Client: The target is the PTS system mannose/fructose/N-acetylgalactosamine-transporter subunit IIB from Coriobacteriales, possibly just one domain of it: MIKMVRLDERLIHGQVATKWSRLLGVDRIIVADDDAAANDVMQKTLMMAAPDNVKVAIVPVDRAVALCNDPRSSTLEILAIVATPESLLKVVSEVRGVDRVNIGNYGRVAPKRGGRARVMYDANVYADAEEAAVLEQVASLGVPCTVQTIPDDAPRDLMSVLNSKR

The starting minibinder is: MELSEEEERELFEEFVRDLRAAFAAVAEGSRGFSPEQRERAYRIVYLIYYDFYEQERRRRAAQ

Consultant: All structures and outcomes here are model predictions, so experiments might show something different.

Client: What happens with glutamate in place of the binder's Gln37?

Consultant: It scores far below the starting design. Gln37, in the second helix, rests against the target's Asp35 and hydrogen-bonds to it, whereas the variant has no reliably predicted placement. Glutamate lacks the amide's hydrogen-bond donor and brings a negative charge toward another, which probably explains the drop.

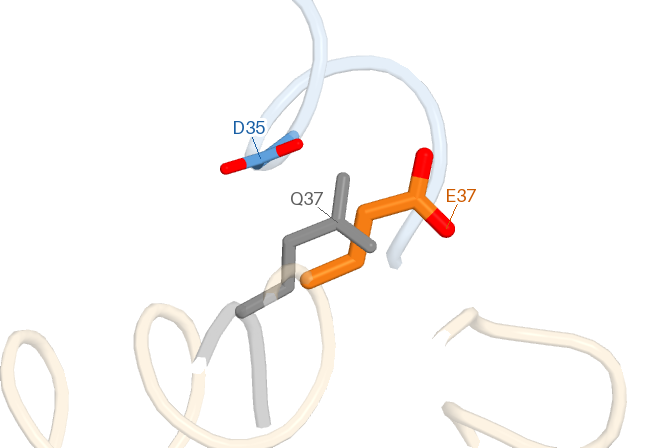
Glutamate in place of binder Gln37 near target Asp35, with the old side chain gray, the new one orange and target residues blue. The close-ups each come from a single predicted structure, whose polar contacts are dashed; the text follows the consensus of the predictions, so the two can differ.

Client: And leucine in place of Ala25, in the binder's first helix?

Consultant: That scores about level with the start, so it isn't kept. Both side chains touch the target's Val41. There seems to be room for a larger nonpolar group, but little reward for it.

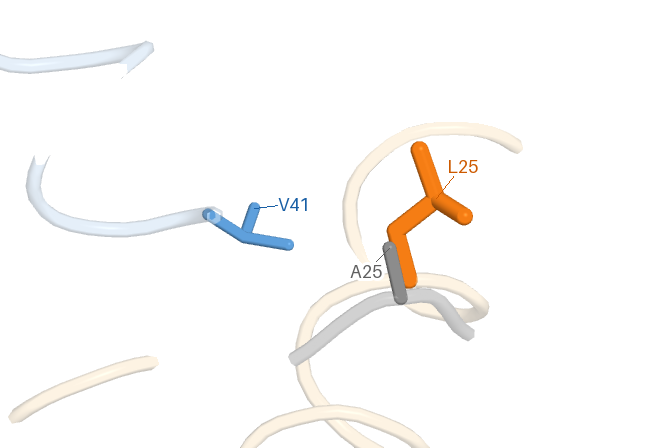
Leucine in place of binder Ala25, with target Val41.

Client: What about aspartate in place of both Ala25 and Phe33?

Consultant: The pair scores far below the start, and the model cannot place it with confidence. Originally, Ala25 meets the target's Val41, while Phe33, in the loop between the helices, lies against the target's Asp35 and Asn39. A charge could be unwelcome beside either the greasy valine or the acidic aspartate, and this step cannot separate the two.

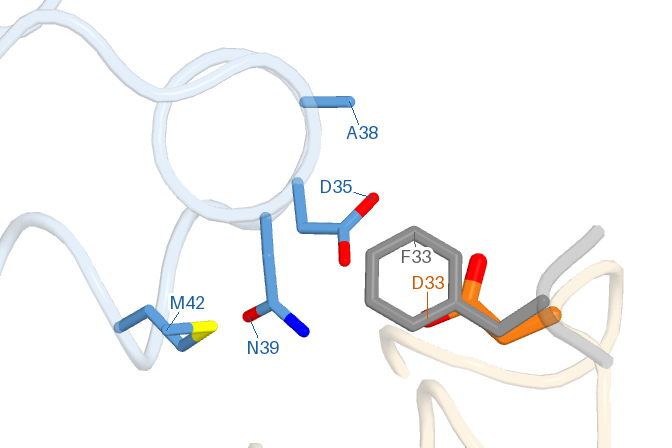
Aspartate in place of binder Phe33, with target Asp35, Ala38, Asn39 and Met42.

Client: How does aspartate in place of Ile48 fare?

Consultant: Far below the start. Ile48, in the second helix, nestles against Thr45, Leu46 and Ala49 on a target helix. Aspartate keeps only Thr45 of these and forms a salt bridge to the target's Arg10, while the binder's Tyr49 loses the target's Met48. The new charge pair apparently cannot make up for the lost hydrophobic packing.

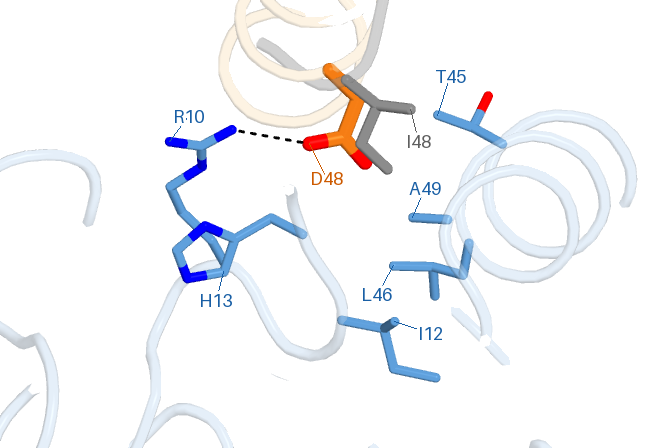
Aspartate in place of binder Ile48, with target Arg10, Ile12, His13, Thr45, Leu46 and Ala49.

Client: Suppose the second helix has lysine in place of Arg43 and leucine in place of Phe52.

Consultant: This scores above the start and becomes the current lead, with both substitutions carried forward. Like arginine, lysine lies against the target's Val109 and hydrogen-bonds to its backbone. Leucine keeps the phenylalanine's contact with the target's Met48 but gives up Ala49. These contacts don't explain the gain, and neither substitution can be credited alone.

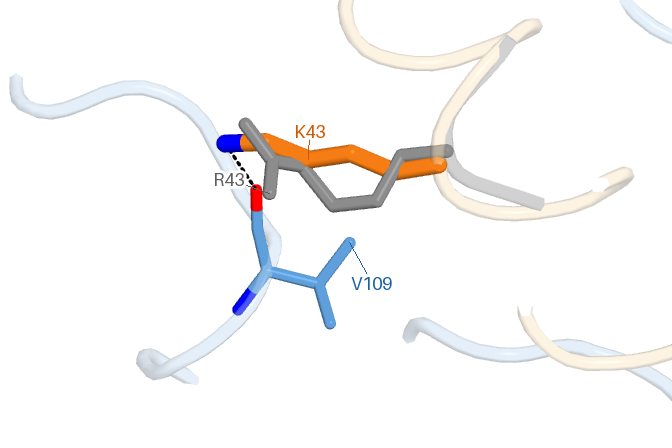
Lysine in place of binder Arg43, with target Val109.

Client: What comes of threonine in place of Ala25, with leucine in place of Gln37?

Consultant: Together they score far below the current lead, leaving the binding arrangement uncertain. Leucine cannot supply glutamine's hydrogen bond to the target's Asp35. Threonine, polar and branched near the backbone, may also suit the helix position beside the target's Val41 less well than alanine. Either could be responsible.

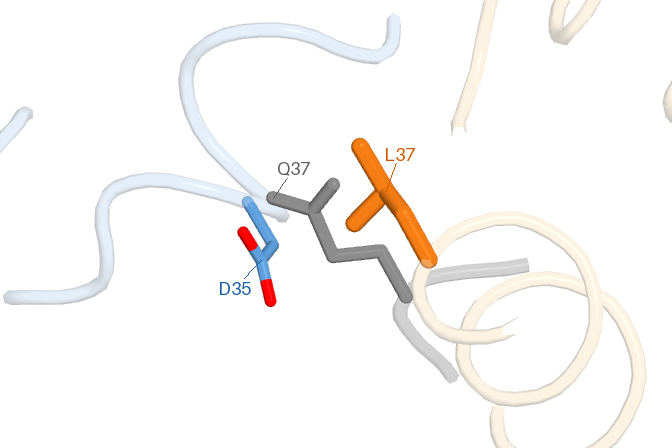
Leucine in place of binder Gln37, with target Asp35.

Client: And methionine in place of Glu36, plus histidine in place of Asp51?

Consultant: That combination scores far below the current lead. Both sit in the second helix. Methionine touches the target's Pro111 as glutamate does, but histidine trades aspartate's salt bridge with the target's Arg10 for a contact with the target's Gly14. The binder's Phe33 also loses the target's Asn39. The broken salt bridge is a plausible cause, though this step doesn't isolate it.

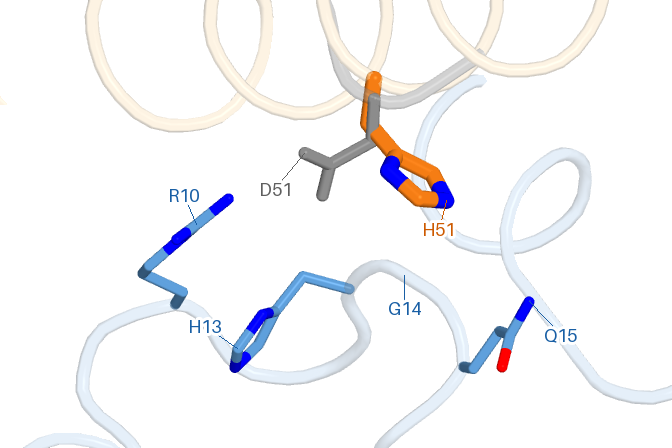
Histidine in place of binder Asp51, with target Arg10, His13, Gly14 and Gln15.

Client: What about glycine in place of Phe33 and glutamine in place of Arg40?

Consultant: The result scores far below the current lead, and no dependable complex emerges. Arg40, in the second helix, forms salt bridges with the target's Asp33 and Asp35, which neutral glutamine cannot do. Glycine removes the ring that covers the target's Asp35 and Asn39, and may loosen the loop. Both losses could matter.

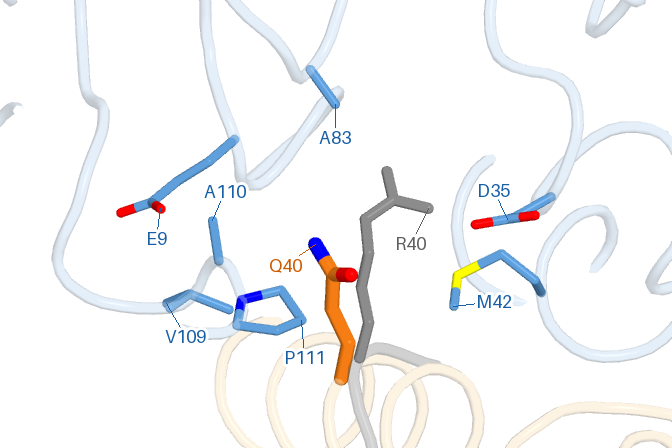
Glutamine in place of binder Arg40, with target Glu9, Asp35, Met42, Ala83, Val109, Ala110 and Pro111.

Client: How does glutamate in place of Gln37 do when made in the current lead?

Consultant: Here too it scores far below its parent. This time the contacts are visible: glutamate still touches the target's Asp35, but the hydrogen bond is gone and two negative charges sit close together. That supports repulsion as an explanation.

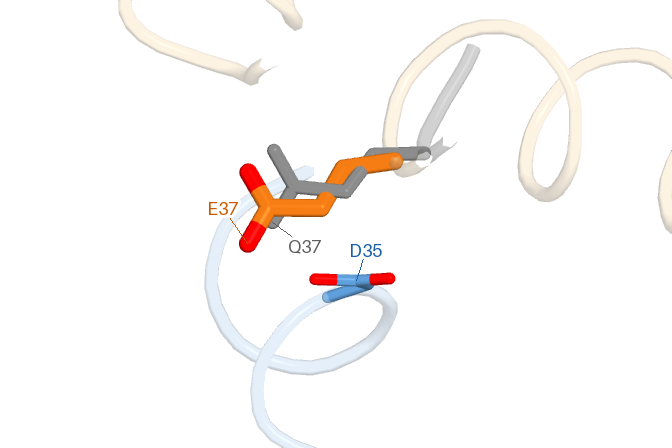
Glutamate in place of binder Gln37, with target Asp35.

Client: And leucine in place of Phe33, by itself?

Consultant: Even that scores far below the current lead. Where phenylalanine lies against the target's Asp35 and Asn39, leucine only grazes Asn39, and the binder's Gly29 loses its backbone hydrogen bond to that same residue. Being hydrophobic seems insufficient here; the ring's breadth and reach probably count.

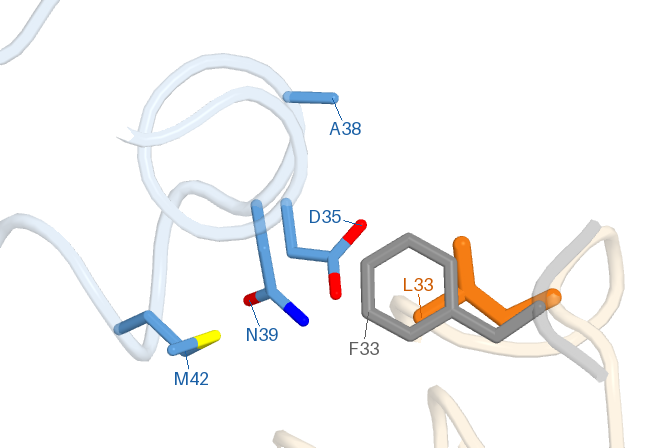
Leucine in place of binder Phe33, with target Asp35, Ala38, Asn39 and Met42.

Client: What does alanine in place of Glu36 do?

Consultant: It scores roughly even with the current lead and isn't adopted. Alanine still touches the target's Pro111, so the glutamate's charge and length look dispensable. That casts more suspicion on the histidine in the earlier pairing, although methionine here remains untested alone.

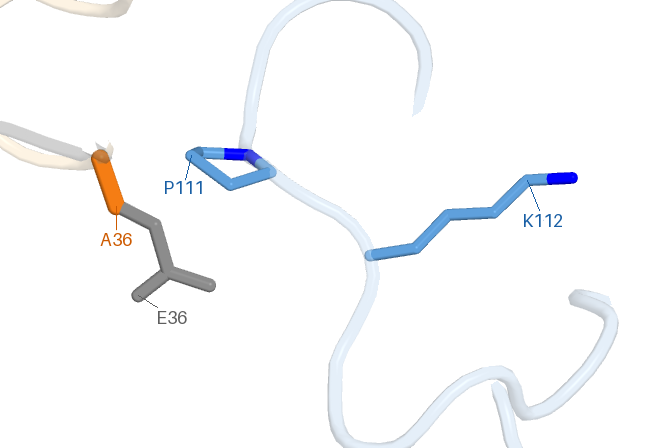
Alanine in place of binder Glu36, with target Pro111 and Lys112.

Client: What about glutamate in place of Leu47, in the second helix?

Consultant: It scores far below the current lead. Leucine rests against the target's Arg10, and glutamate keeps that contact while adding a salt bridge, so the contacts alone don't account for the fall. Perhaps shielding a carboxylate from water costs more than the pairing returns, whereas leucine suits the nonpolar stem of the arginine.

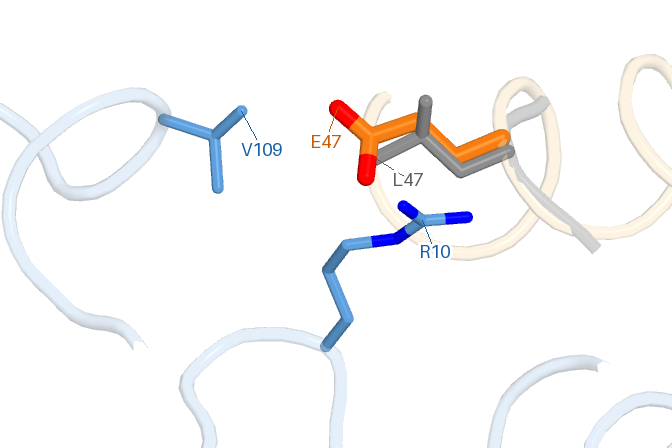
Glutamate in place of binder Leu47, with target Arg10 and Val109.

Client: And tyrosine in place of Val45, along with aspartate in place of Leu47?

Consultant: Those two score far below the current lead, with no trustworthy position on the target. Val45, also in the second helix, sits against the target's Thr45, where tyrosine may be too bulky. Aspartate replaces the leucine beside the target's Arg10 with an acid, as the previous step does, so tyrosine need not be to blame.

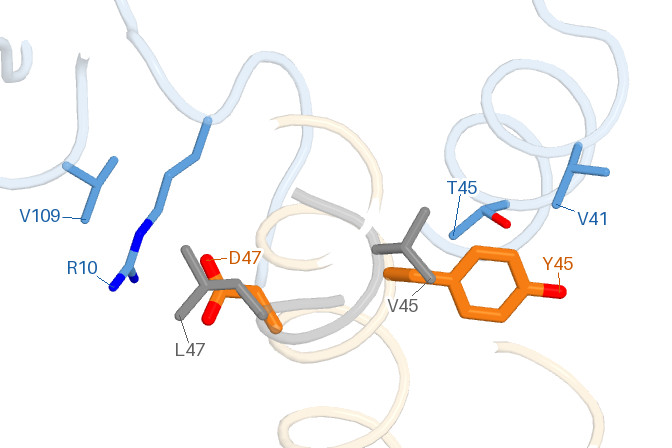
Tyrosine in place of binder Val45 and aspartate in place of binder Leu47, with target Arg10, Val41, Thr45 and Val109.

Client: How about leucine in place of Val26, in the first helix?

Consultant: This one scores above the current lead and takes over from it. Leucine contacts the target's Val41 just as valine does, while the binder's Ala25 loses touch with that residue. No new partner explains the gain. Leucine may fit more snugly, and it generally favors a helix more than valine does.

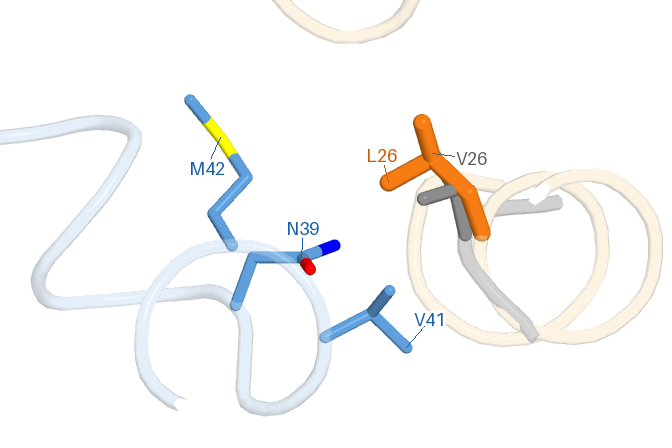
Leucine in place of binder Val26, with target Asn39, Val41 and Met42.

Client: What happens with leucine in place of Ile44, in the second helix?

Consultant: The design scores on a par with the current lead, so isoleucine stays. Isoleucine only brushes the target's Glu9, Arg10, Leu11 and Met42. Leucine settles against Arg10, and the binder's Phe33 picks up Met42, but these additions bring no clear predicted benefit.

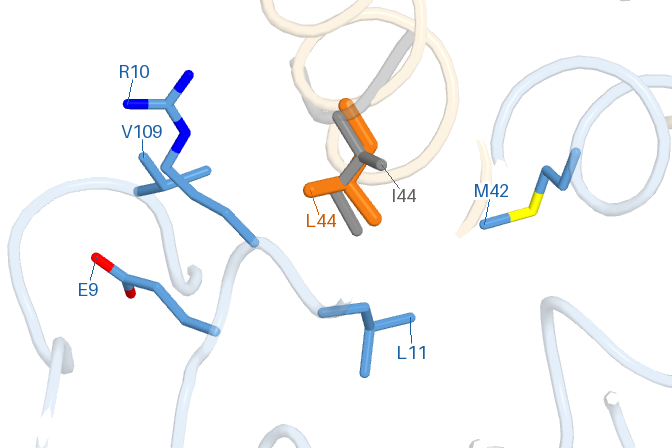
Leucine in place of binder Ile44, with target Glu9, Arg10, Leu11, Met42 and Val109.

Client: And alanine in place of Gly29, in the first helix?

Consultant: It scores above the current lead and is carried forward. Glycine's backbone hydrogen bond to the target's Asn39 gives way to alanine's contact with the target's Val41. The binder's Ser30 now hydrogen-bonds to Asn39, its Ala25 regains Val41, and its Phe33 reaches the target's Met42. The added methyl group plausibly steadies the helix and fills out the packing.

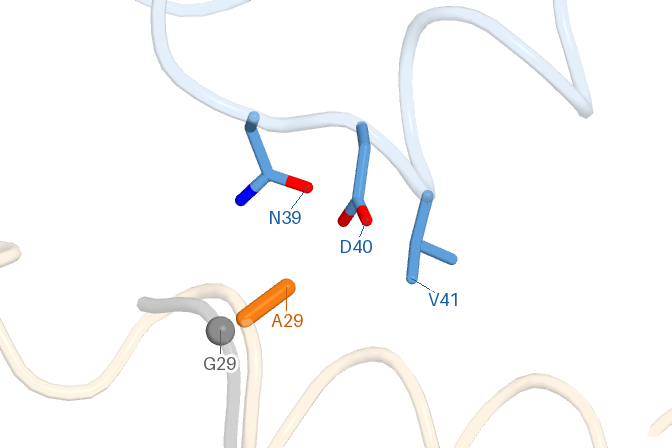
Alanine in place of binder Gly29, with target Asn39, Asp40 and Val41.

Client: Which design is best overall?

Consultant: That last one, which carries Leu26, Ala29, Lys43 and Leu52. It scores far above the start and has a confidently predicted interface. Its sequence is: MELSEEEERELFEEFVRDLRAAFAALAEASRGFSPEQRERAYKIVYLIYYDLYEQERRRRAAQ

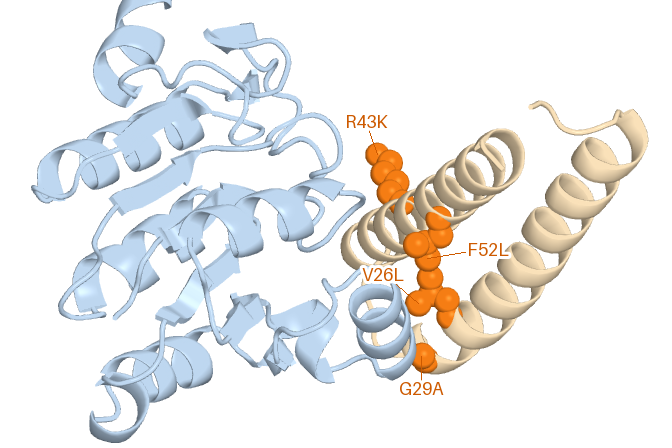
The whole final complex, with the target pale blue, the binder pale orange and side chains that differ from the start as orange spheres.

Client: So what does this target want from a binder?

Consultant: The predictions favor nonpolar cover along the target helix running from Val41 to Ala49. The binder's Ala25, Leu26 and Ala29 surround the target's Val41, while its Ala41, Val45, Ile48, Tyr49 and Leu52 continue along that helix. They also favor the aromatic ring of the binder's Phe33 against the target's Asp35, Asn39 and Met42.

At the target's Asp35, the preferred partners are a neutral hydrogen-bond donor, the binder's Gln37, and a positive charge, its Arg40, which also pairs with the target's Asp33. At the target's Arg10, they are the binder's nonpolar Leu47 and acidic Asp51. The evidence for Arg40, Val45 and Asp51 is less direct, since each changes only alongside another substitution.

Binder positions 25, 36 and 44 tolerate the small or nonpolar replacements tried singly. The predictions argue against shrinking the binder's Phe33, putting an acid at its position 37, or trading its Leu47 or Ile48 for an acid, even when that creates a salt bridge.